# Shaping a minibinder against an alphaproteobacterial nuclease

Target sequence: MIALTLIVCLNAAPANCQSENVAFDGSIMQCAMFGQAAAIQHLQGRPKWHLKRYRCDTRRLTDA

Starting binder sequence: SSEAEIRAIIPELLVGFRAKLEQMVRELGPEEGKRRIRKLIRINEKAPSILVENLREQFGMSKAQAEYVVNKFIEIGKEIA

Predicted structure:
Amino acid sequence: MIALTLIVCLNAAPANCQSENVAFDGSIMQCAMFGQAAAIQHLQGRPKWHLKRYRCDTRRLTDA
Amino acid sequence: SSEAEIRAIIPELLVGFRAKLEQMVRELGPEEGKRRIRKLIRINEKAPSILVENLREQFGMSKAQAEYVVNKFIEIGKEIA
């Protein structure tokens, strides 16, 4: 399971941003590729906000 | 494994992207599948810097590498759609 973190900002006040976490069911590579599209779909119910950036994180601490 | 994944990411991303788009066409049929692919490509064409920044920050790609990958995504999508 991949943590898809979104930074979303208000259209009317683009300096007002917040961080939101979305679970992404797939590989880290799929999240890198399709994360923007997944984020846009997530924001369909929030027309006042736009996507500023996204990040895909794994829960692995180190690769030993 | 993390460093090996980084070195292999670019070809794996391109192969996986093509395979996923081909799967979409098979599962949804050519009309709906290609329509969805064109929508996906337009999202990435409208704001390519968001994907470029993610590739650079998450995988350590150079700006040139990340731009190459995004350009190849768009090319592959247009080829299939």
């Amino acid at each position: 399971m991949i943590a898809l973190t979104l930074i979303v900002c208000l259209n009317a006040a683009p300096a007002n941003c917040q961080s939101e976490n979305v679970a992404f069911d797939g590989s880290i590579m799929q999240c890198a590729m399709f994360g923007q599209a997944a984020a846009i779909q997530h924001l369909q119910g929030r027309p006042k906000w736009h996507l500023k950036r996204y990040r895909c994180d794994t829960r692995r601490l180190t690769d030993a | 494994s993390s460093e090996a994944e980084i070195r292999a990411i670019i070809p794996e991303l391109l192969v996986g992207f093509r395979a996923k788009l081909e799967q979409m066409v098979r599962e949804l049929g050519p009309e709906e599948g290609k329509r969805r692919i064109r929508k996906l490509i337009r999202i990435n064409e409208k704001a390519p810097s968001i994907l470029v920044e993610n590739l650079r920050e998450q995988f350590g790609m150079s700006k040139a590498q990340a731009e190459y990958v995004v350009n190849k995504f768009i090319e592959i999508g247009k080829e299939i759609a």

The target is a nuclease from Alphaproteobacteria, possibly just one domain of it. The site has a helical part, including target M29, A32, M33, F34, Q36, A37 and I40, and a strand part, running from target L51 to C56. The binder is an 81-residue helical minibinder. Its helices 1, 2 and 4 meet the helical part, while helix 3 also reaches the strand.

Every structure and effect on binding here is computed, not measured. Each mutant is built from and compared with the reference, the best design so far.

## The edges of the site and helix 1

What is the expected binding outcome of K20E?

Prediction: Probably diminished binding. Binder K20, in helix 1, rests against target F34. Glutamate keeps that contact and adds a hydrogen bond to target Q30. Lysine's longer hydrocarbon stretch and positive charge may suit the aromatic ring better, so K20 stays.

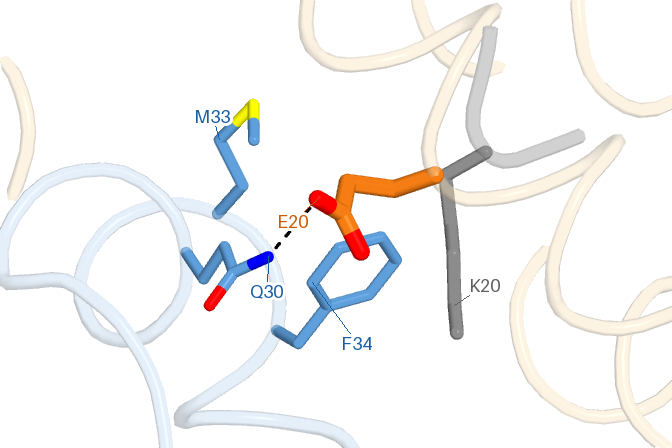
Binder K20E beside target Q30, M33 and F34, with the old side chain in gray, the new one in orange and target residues in blue. Here and below, any dashes link polar atoms that lie close in one sampled model; the description keeps to bonds found in a majority of the models.

Does A47Y make this a better or a worse binder?

Prediction: A worse binder. Binder A47, in the loop between helices 2 and 3, only grazes target Q36. Tyrosine makes a backbone hydrogen bond to Q36, but its ring gains no packing and may be awkward to accommodate. Alanine stays.

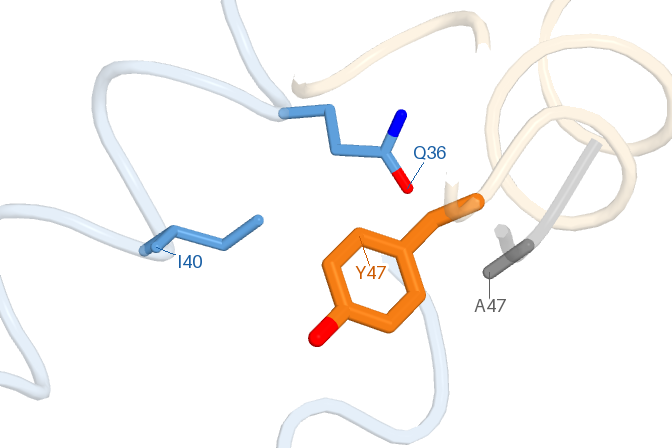
Binder A47Y with target Q36 and I40.

Were the binder to carry R7E, how would it fare against the target?

Prediction: Likely on par with the reference. Neither residue at this helix 1 position keeps in touch with the target, which may be why reversing the charge matters so little. Binder F59 picks up a contact with target M29, but the substitution is not kept.

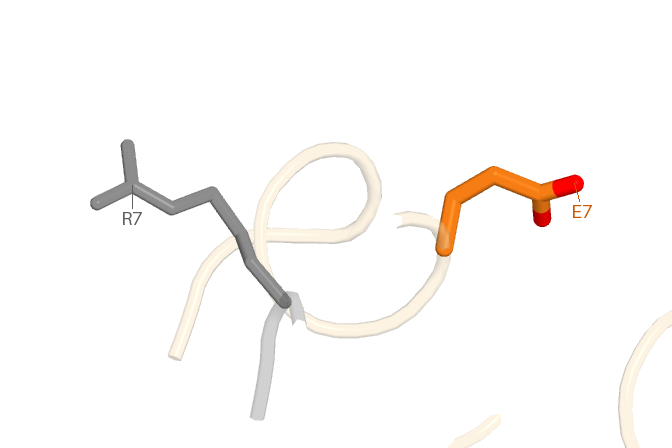
Binder R7E, with the old binder laid onto the new pose and no target residue near enough to draw.

## Around target M33, Q36 and Y54

Does the F73H mutant lose or gain affinity?

Prediction: It gains affinity. In helix 4, histidine leans on target M33 as phenylalanine does, and binder V69 now reaches M33 too. A smaller, more polar ring may let this helix settle more closely. F73H is carried forward into the reference.

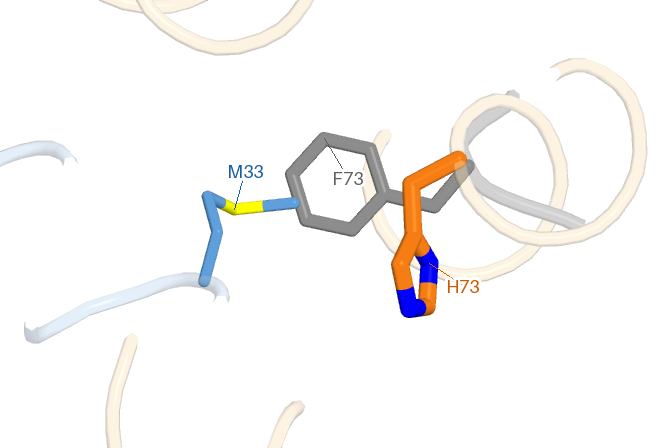
Binder F73H with target M33.

Could A47Y weaken the interaction now that H73 is present?

Prediction: Yes, it likely weakens it greatly. In this reference, binder A47 makes a backbone hydrogen bond to target Q36. Tyrosine leaves only a glancing contact, suggesting that its bulk disturbs the loop's approach. A47 is retained.

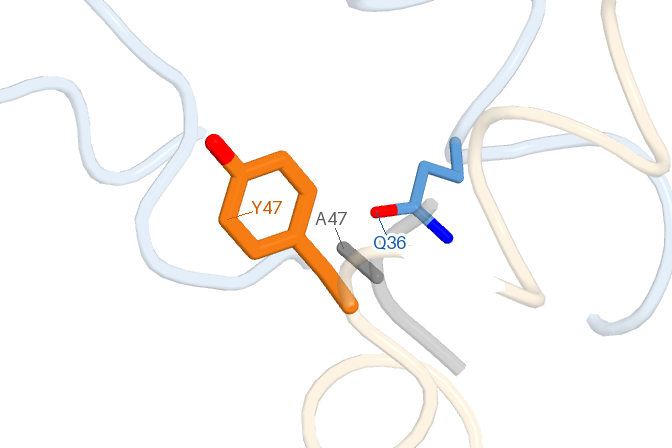
Binder A47Y, in the H73 background, with target Q36.

Would the N54F mutant outcompete the reference for the target?

Prediction: No, it would plausibly lose by a wide margin. Binder N54, in helix 3, lies against target Y54 and hydrogen-bonds to its backbone. Phenylalanine spreads over target A32, Y54, R55 and C56 but cannot make that bond. Binder N44 and A47 also lose their hydrogen bonds to target Q36, and binder Q58 leaves target C56. The ring seems to unsettle the surrounding fit, and N54 stays.

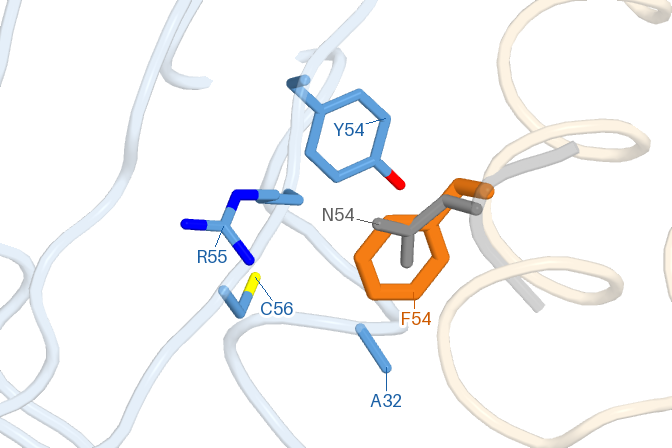
Binder N54F with target A32, Y54, R55 and C56.

What is the expected binding outcome of A47D?

Prediction: Probably much diminished binding. The loop's backbone hydrogen bond to target Q36 disappears, as does the bond from binder N44, although binder L51 gains contact with target M33. Aspartate is far smaller than tyrosine, so even a modest enlargement, here with a charge, appears unwelcome. It is discarded.

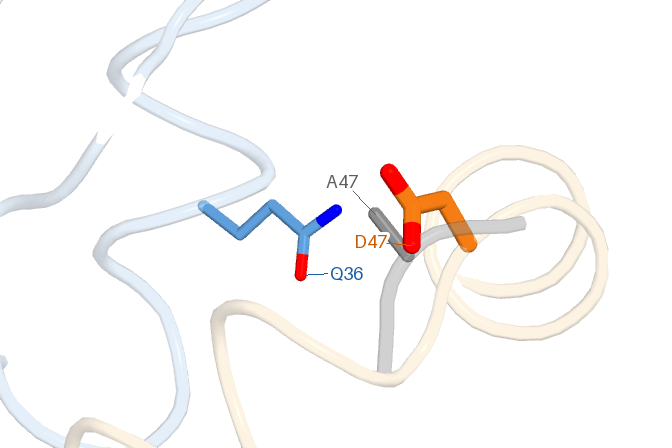
Binder A47D with target Q36.

Does L51E make this a better or a worse binder?

Prediction: A worse binder. Binder L51, in helix 3, only brushes target A32, Q36 and Y54. Glutamate lies against target Y54 and hydrogen-bonds to it. Binder N54 trades its bond to that tyrosine's backbone for another to the same residue, while binder N44 and A47 lose theirs to target Q36. A charge in this largely nonpolar spot may disrupt the polar contacts nearby. The reference is unchanged.

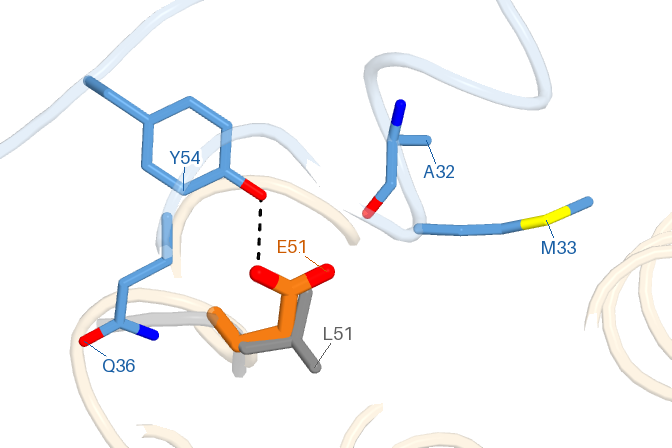
Binder L51E with target A32, M33, Q36 and Y54.

Were the binder to carry H73I, how would it fare?

Prediction: Likely worse than the reference. Isoleucine still sits against target M33, so the contacts do not explain the drop. With histidine favored over both phenylalanine and isoleucine, hydrophobicity alone seems insufficient here. H73 stays.

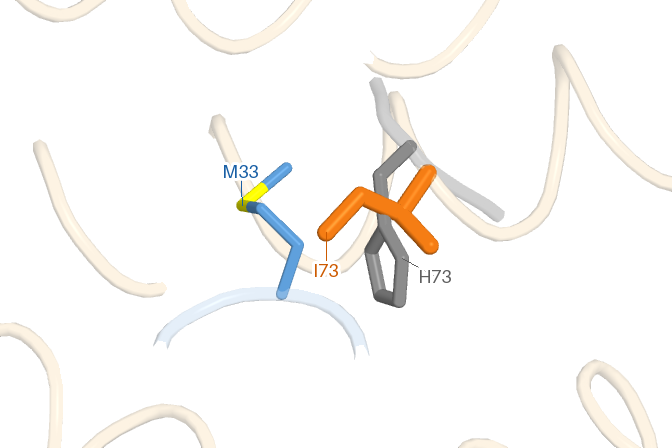
Binder H73I with target M33.

Does the I50E mutant lose or gain affinity?

Prediction: It loses a great deal of affinity. Binder I50, in helix 3, nestles against target Q36, L51, K52 and Y54, spanning helix and strand. Glutamate merely skims this region and forms no salt bridge with target K52 or R53. Binder L40 gains target A37 and binder L51 gains target M33, while binder L13 loses M33. The spot appears to need nonpolar packing despite the positive charges nearby, and I50 is retained.

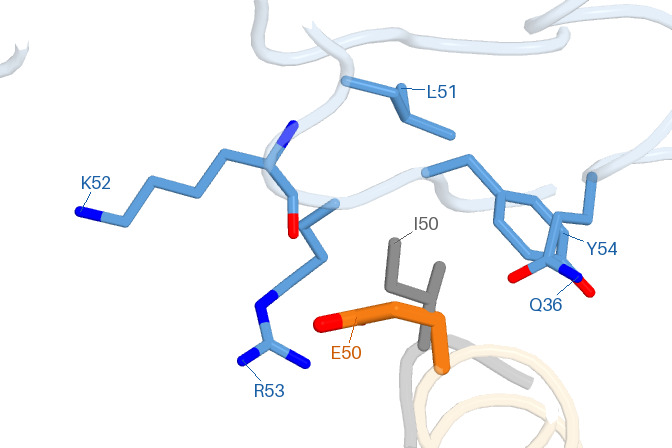
Binder I50E with target Q36, L51, K52, R53 and Y54.

## Around target M33 and F34

Could M24F weaken the interaction with the target?

Prediction: Unlikely; it should stay similar. Binder M24, in helix 1, is only just within reach of target F34, whereas phenylalanine settles against it. Binder F17, K20 and L40 already cover that ring, so more contact may add little. M24 stays.

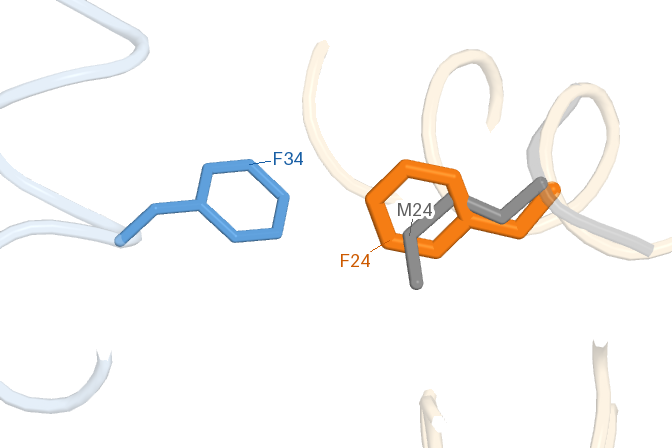
Binder M24F with target F34.

Would the N44R mutant outcompete the reference?

Prediction: No, plausibly it would lose. Binder N44, in helix 2, hydrogen-bonds to target Q36. Arginine bonds to the backbone of target M33 instead, and binder V69 loses its contact with M33. The short amide seems better matched to the distance to Q36, and it is kept.

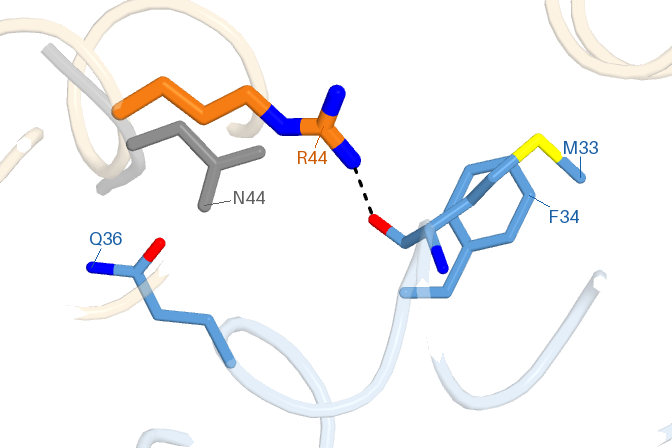
Binder N44R with target M33, F34 and Q36.

What is the expected binding outcome of L51F?

Prediction: Probably improved binding. Where binder L51 makes only fleeting contacts, phenylalanine rests against target M33. Binder M24 also closes on target F34, and binder H73 gains a hydrogen bond to the backbone of target M33. Aromatic rings pair well with methionine, and this one may fill space that leucine leaves open, without glutamate's charge. L51F joins F73H in the reference.

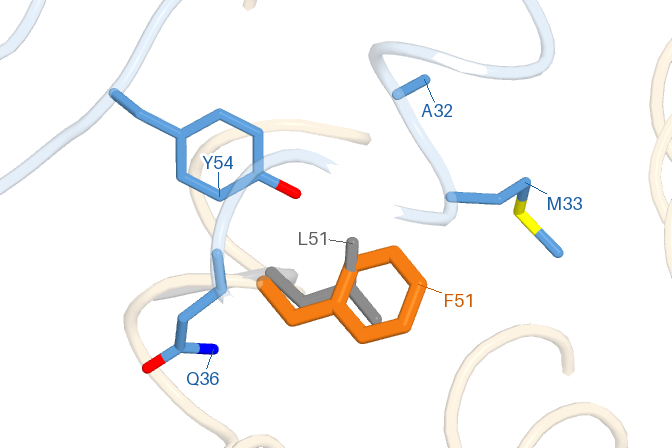
Binder L51F with target A32, M33, Q36 and Y54.

## The loop and its flanking helices

With F51 in place, does A47Y make a better or a worse binder?

Prediction: A far worse binder. Tyrosine preserves the backbone hydrogen bond to target Q36, so the contacts do not account for the loss. It is disfavored in this background as in the earlier ones, and A47 stays.

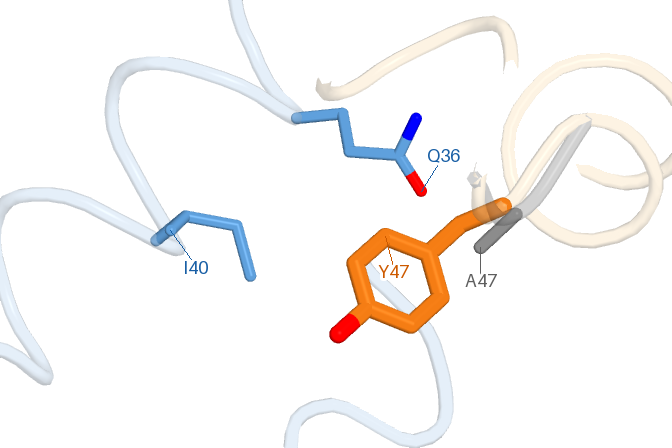
Binder A47Y, in the F51/H73 background, with target Q36 and I40.

Were the binder to carry G16A, how would it fare?

Prediction: Likely worse than the reference. Neither residue at this helix 1 position holds a contact with the target. Yet binder E12, M24 and V69 lose their contacts with target M29, F34 and M33, respectively. Alanine usually favors a helix, but its methyl group may shift the packing here. Glycine is kept.

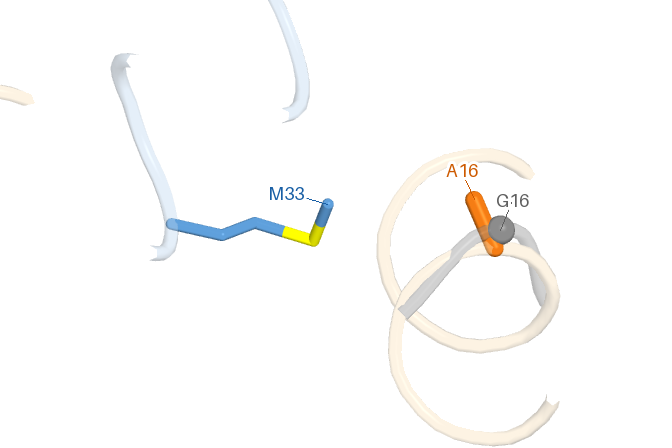
Binder G16A with target M33.

Does the F17I mutant lose or gain affinity?

Prediction: It loses affinity. Binder F17, in helix 1, spans target M33 and F34, while isoleucine reaches only M33. Binder M24 also loses target F34 and binder E12 loses target M29, although binder L55 and F59 pick up M33 and M29, respectively. The ring's reach seems important for covering F34, so F17 stays.

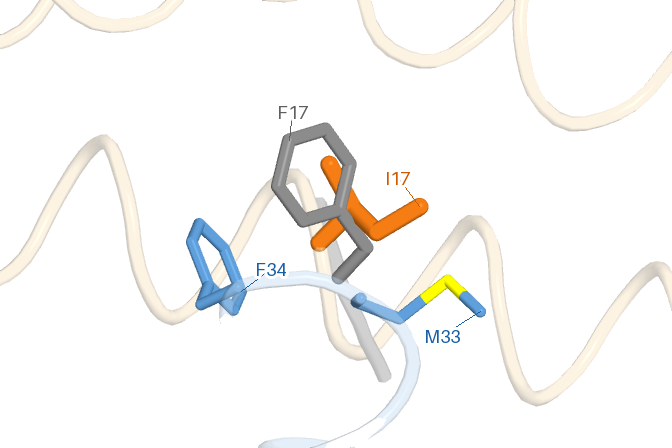
Binder F17I with target M33 and F34.

Could N54Y weaken the interaction with the target?

Prediction: Yes, it likely weakens it. Like phenylalanine, the new tyrosine covers target A32, Y54, R55 and C56 but gives up the hydrogen bond to the strand backbone. Binder F51 gains target A32 and binder F59 gains target M29, while binder M24, A47 and Q58 lose their links to target F34, Q36 and C56, respectively. Wider coverage apparently cannot replace a well-placed amide, and N54 stays.

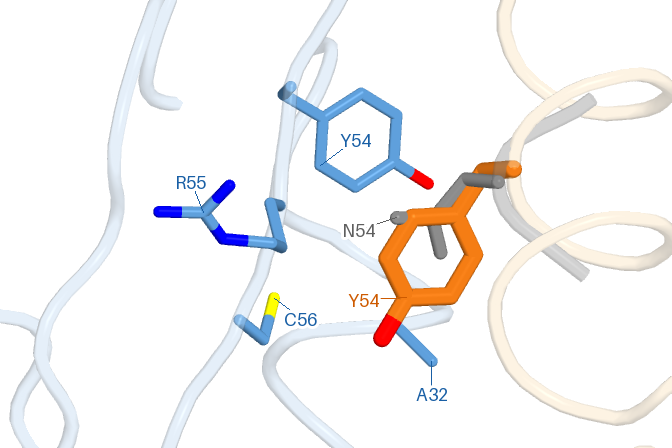
Binder N54Y with target A32, Y54, R55 and C56.

Would the A47M mutant outcompete the reference?

Prediction: No, plausibly it would lose. The backbone hydrogen bond to target Q36 survives, and binder I43 and F51 add their own, so the contacts leave the decline unexplained. Aromatic, acidic and flexible nonpolar replacements all fare worse, which suggests that alanine's small size matters. A47 is kept.

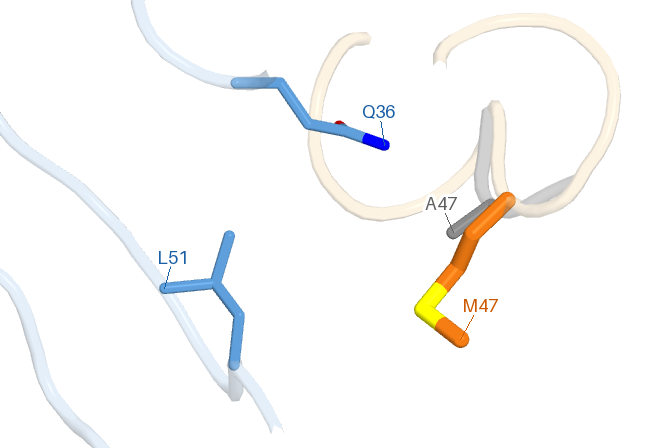
Binder A47M with target Q36 and L51.

## What this target wants from a binder

The best design overall is L51F/F73H, with a confidently modelled interface and far better predicted binding than the start.

Final binder sequence: SSEAEIRAIIPELLVGFRAKLEQMVRELGPEEGKRRIRKLIRINEKAPSIFVENLREQFGMSKAQAEYVVNKHIEIGKEIA

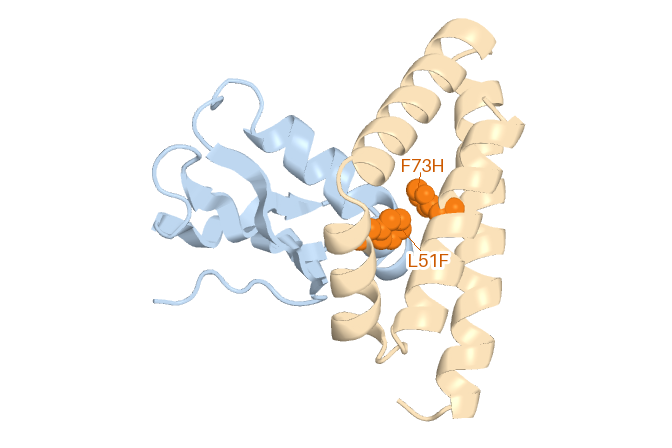
The whole final complex, with the target in pale blue, the binder in pale orange and the side chains that differ from the start as orange spheres.

The predictions favor a close, mostly nonpolar cover over target M33 and F34. That means aromatic rings at binder positions 17 and 51, and histidine at 73, which can both lie against M33 and hydrogen-bond to its backbone. Binder L13 and V69 help enclose M33, while K20, L21, M24 and L40 surround F34.

At target Q36 and the strand, they favor a branched nonpolar side chain at binder position 50, short amides at 44 and 54, and a small alanine at 47. In the final model, binder I43 also rests on target Q36, A37 and I40, binder E57 forms a salt bridge with target R53, and binder Q58 hydrogen-bonds to the backbone of target C56, though none of these binder positions is tested by substitution.

On the binder, the predictions argue against glutamate at 20, 50 or 51, isoleucine at 17 or 73, arginine at 44, aromatic rings at 54, and enlarging G16 or A47. An added contact or hydrogen bond does not by itself improve predicted binding; the favored substitutions fit against target M33 while preserving the hydrogen bonds to target Q36.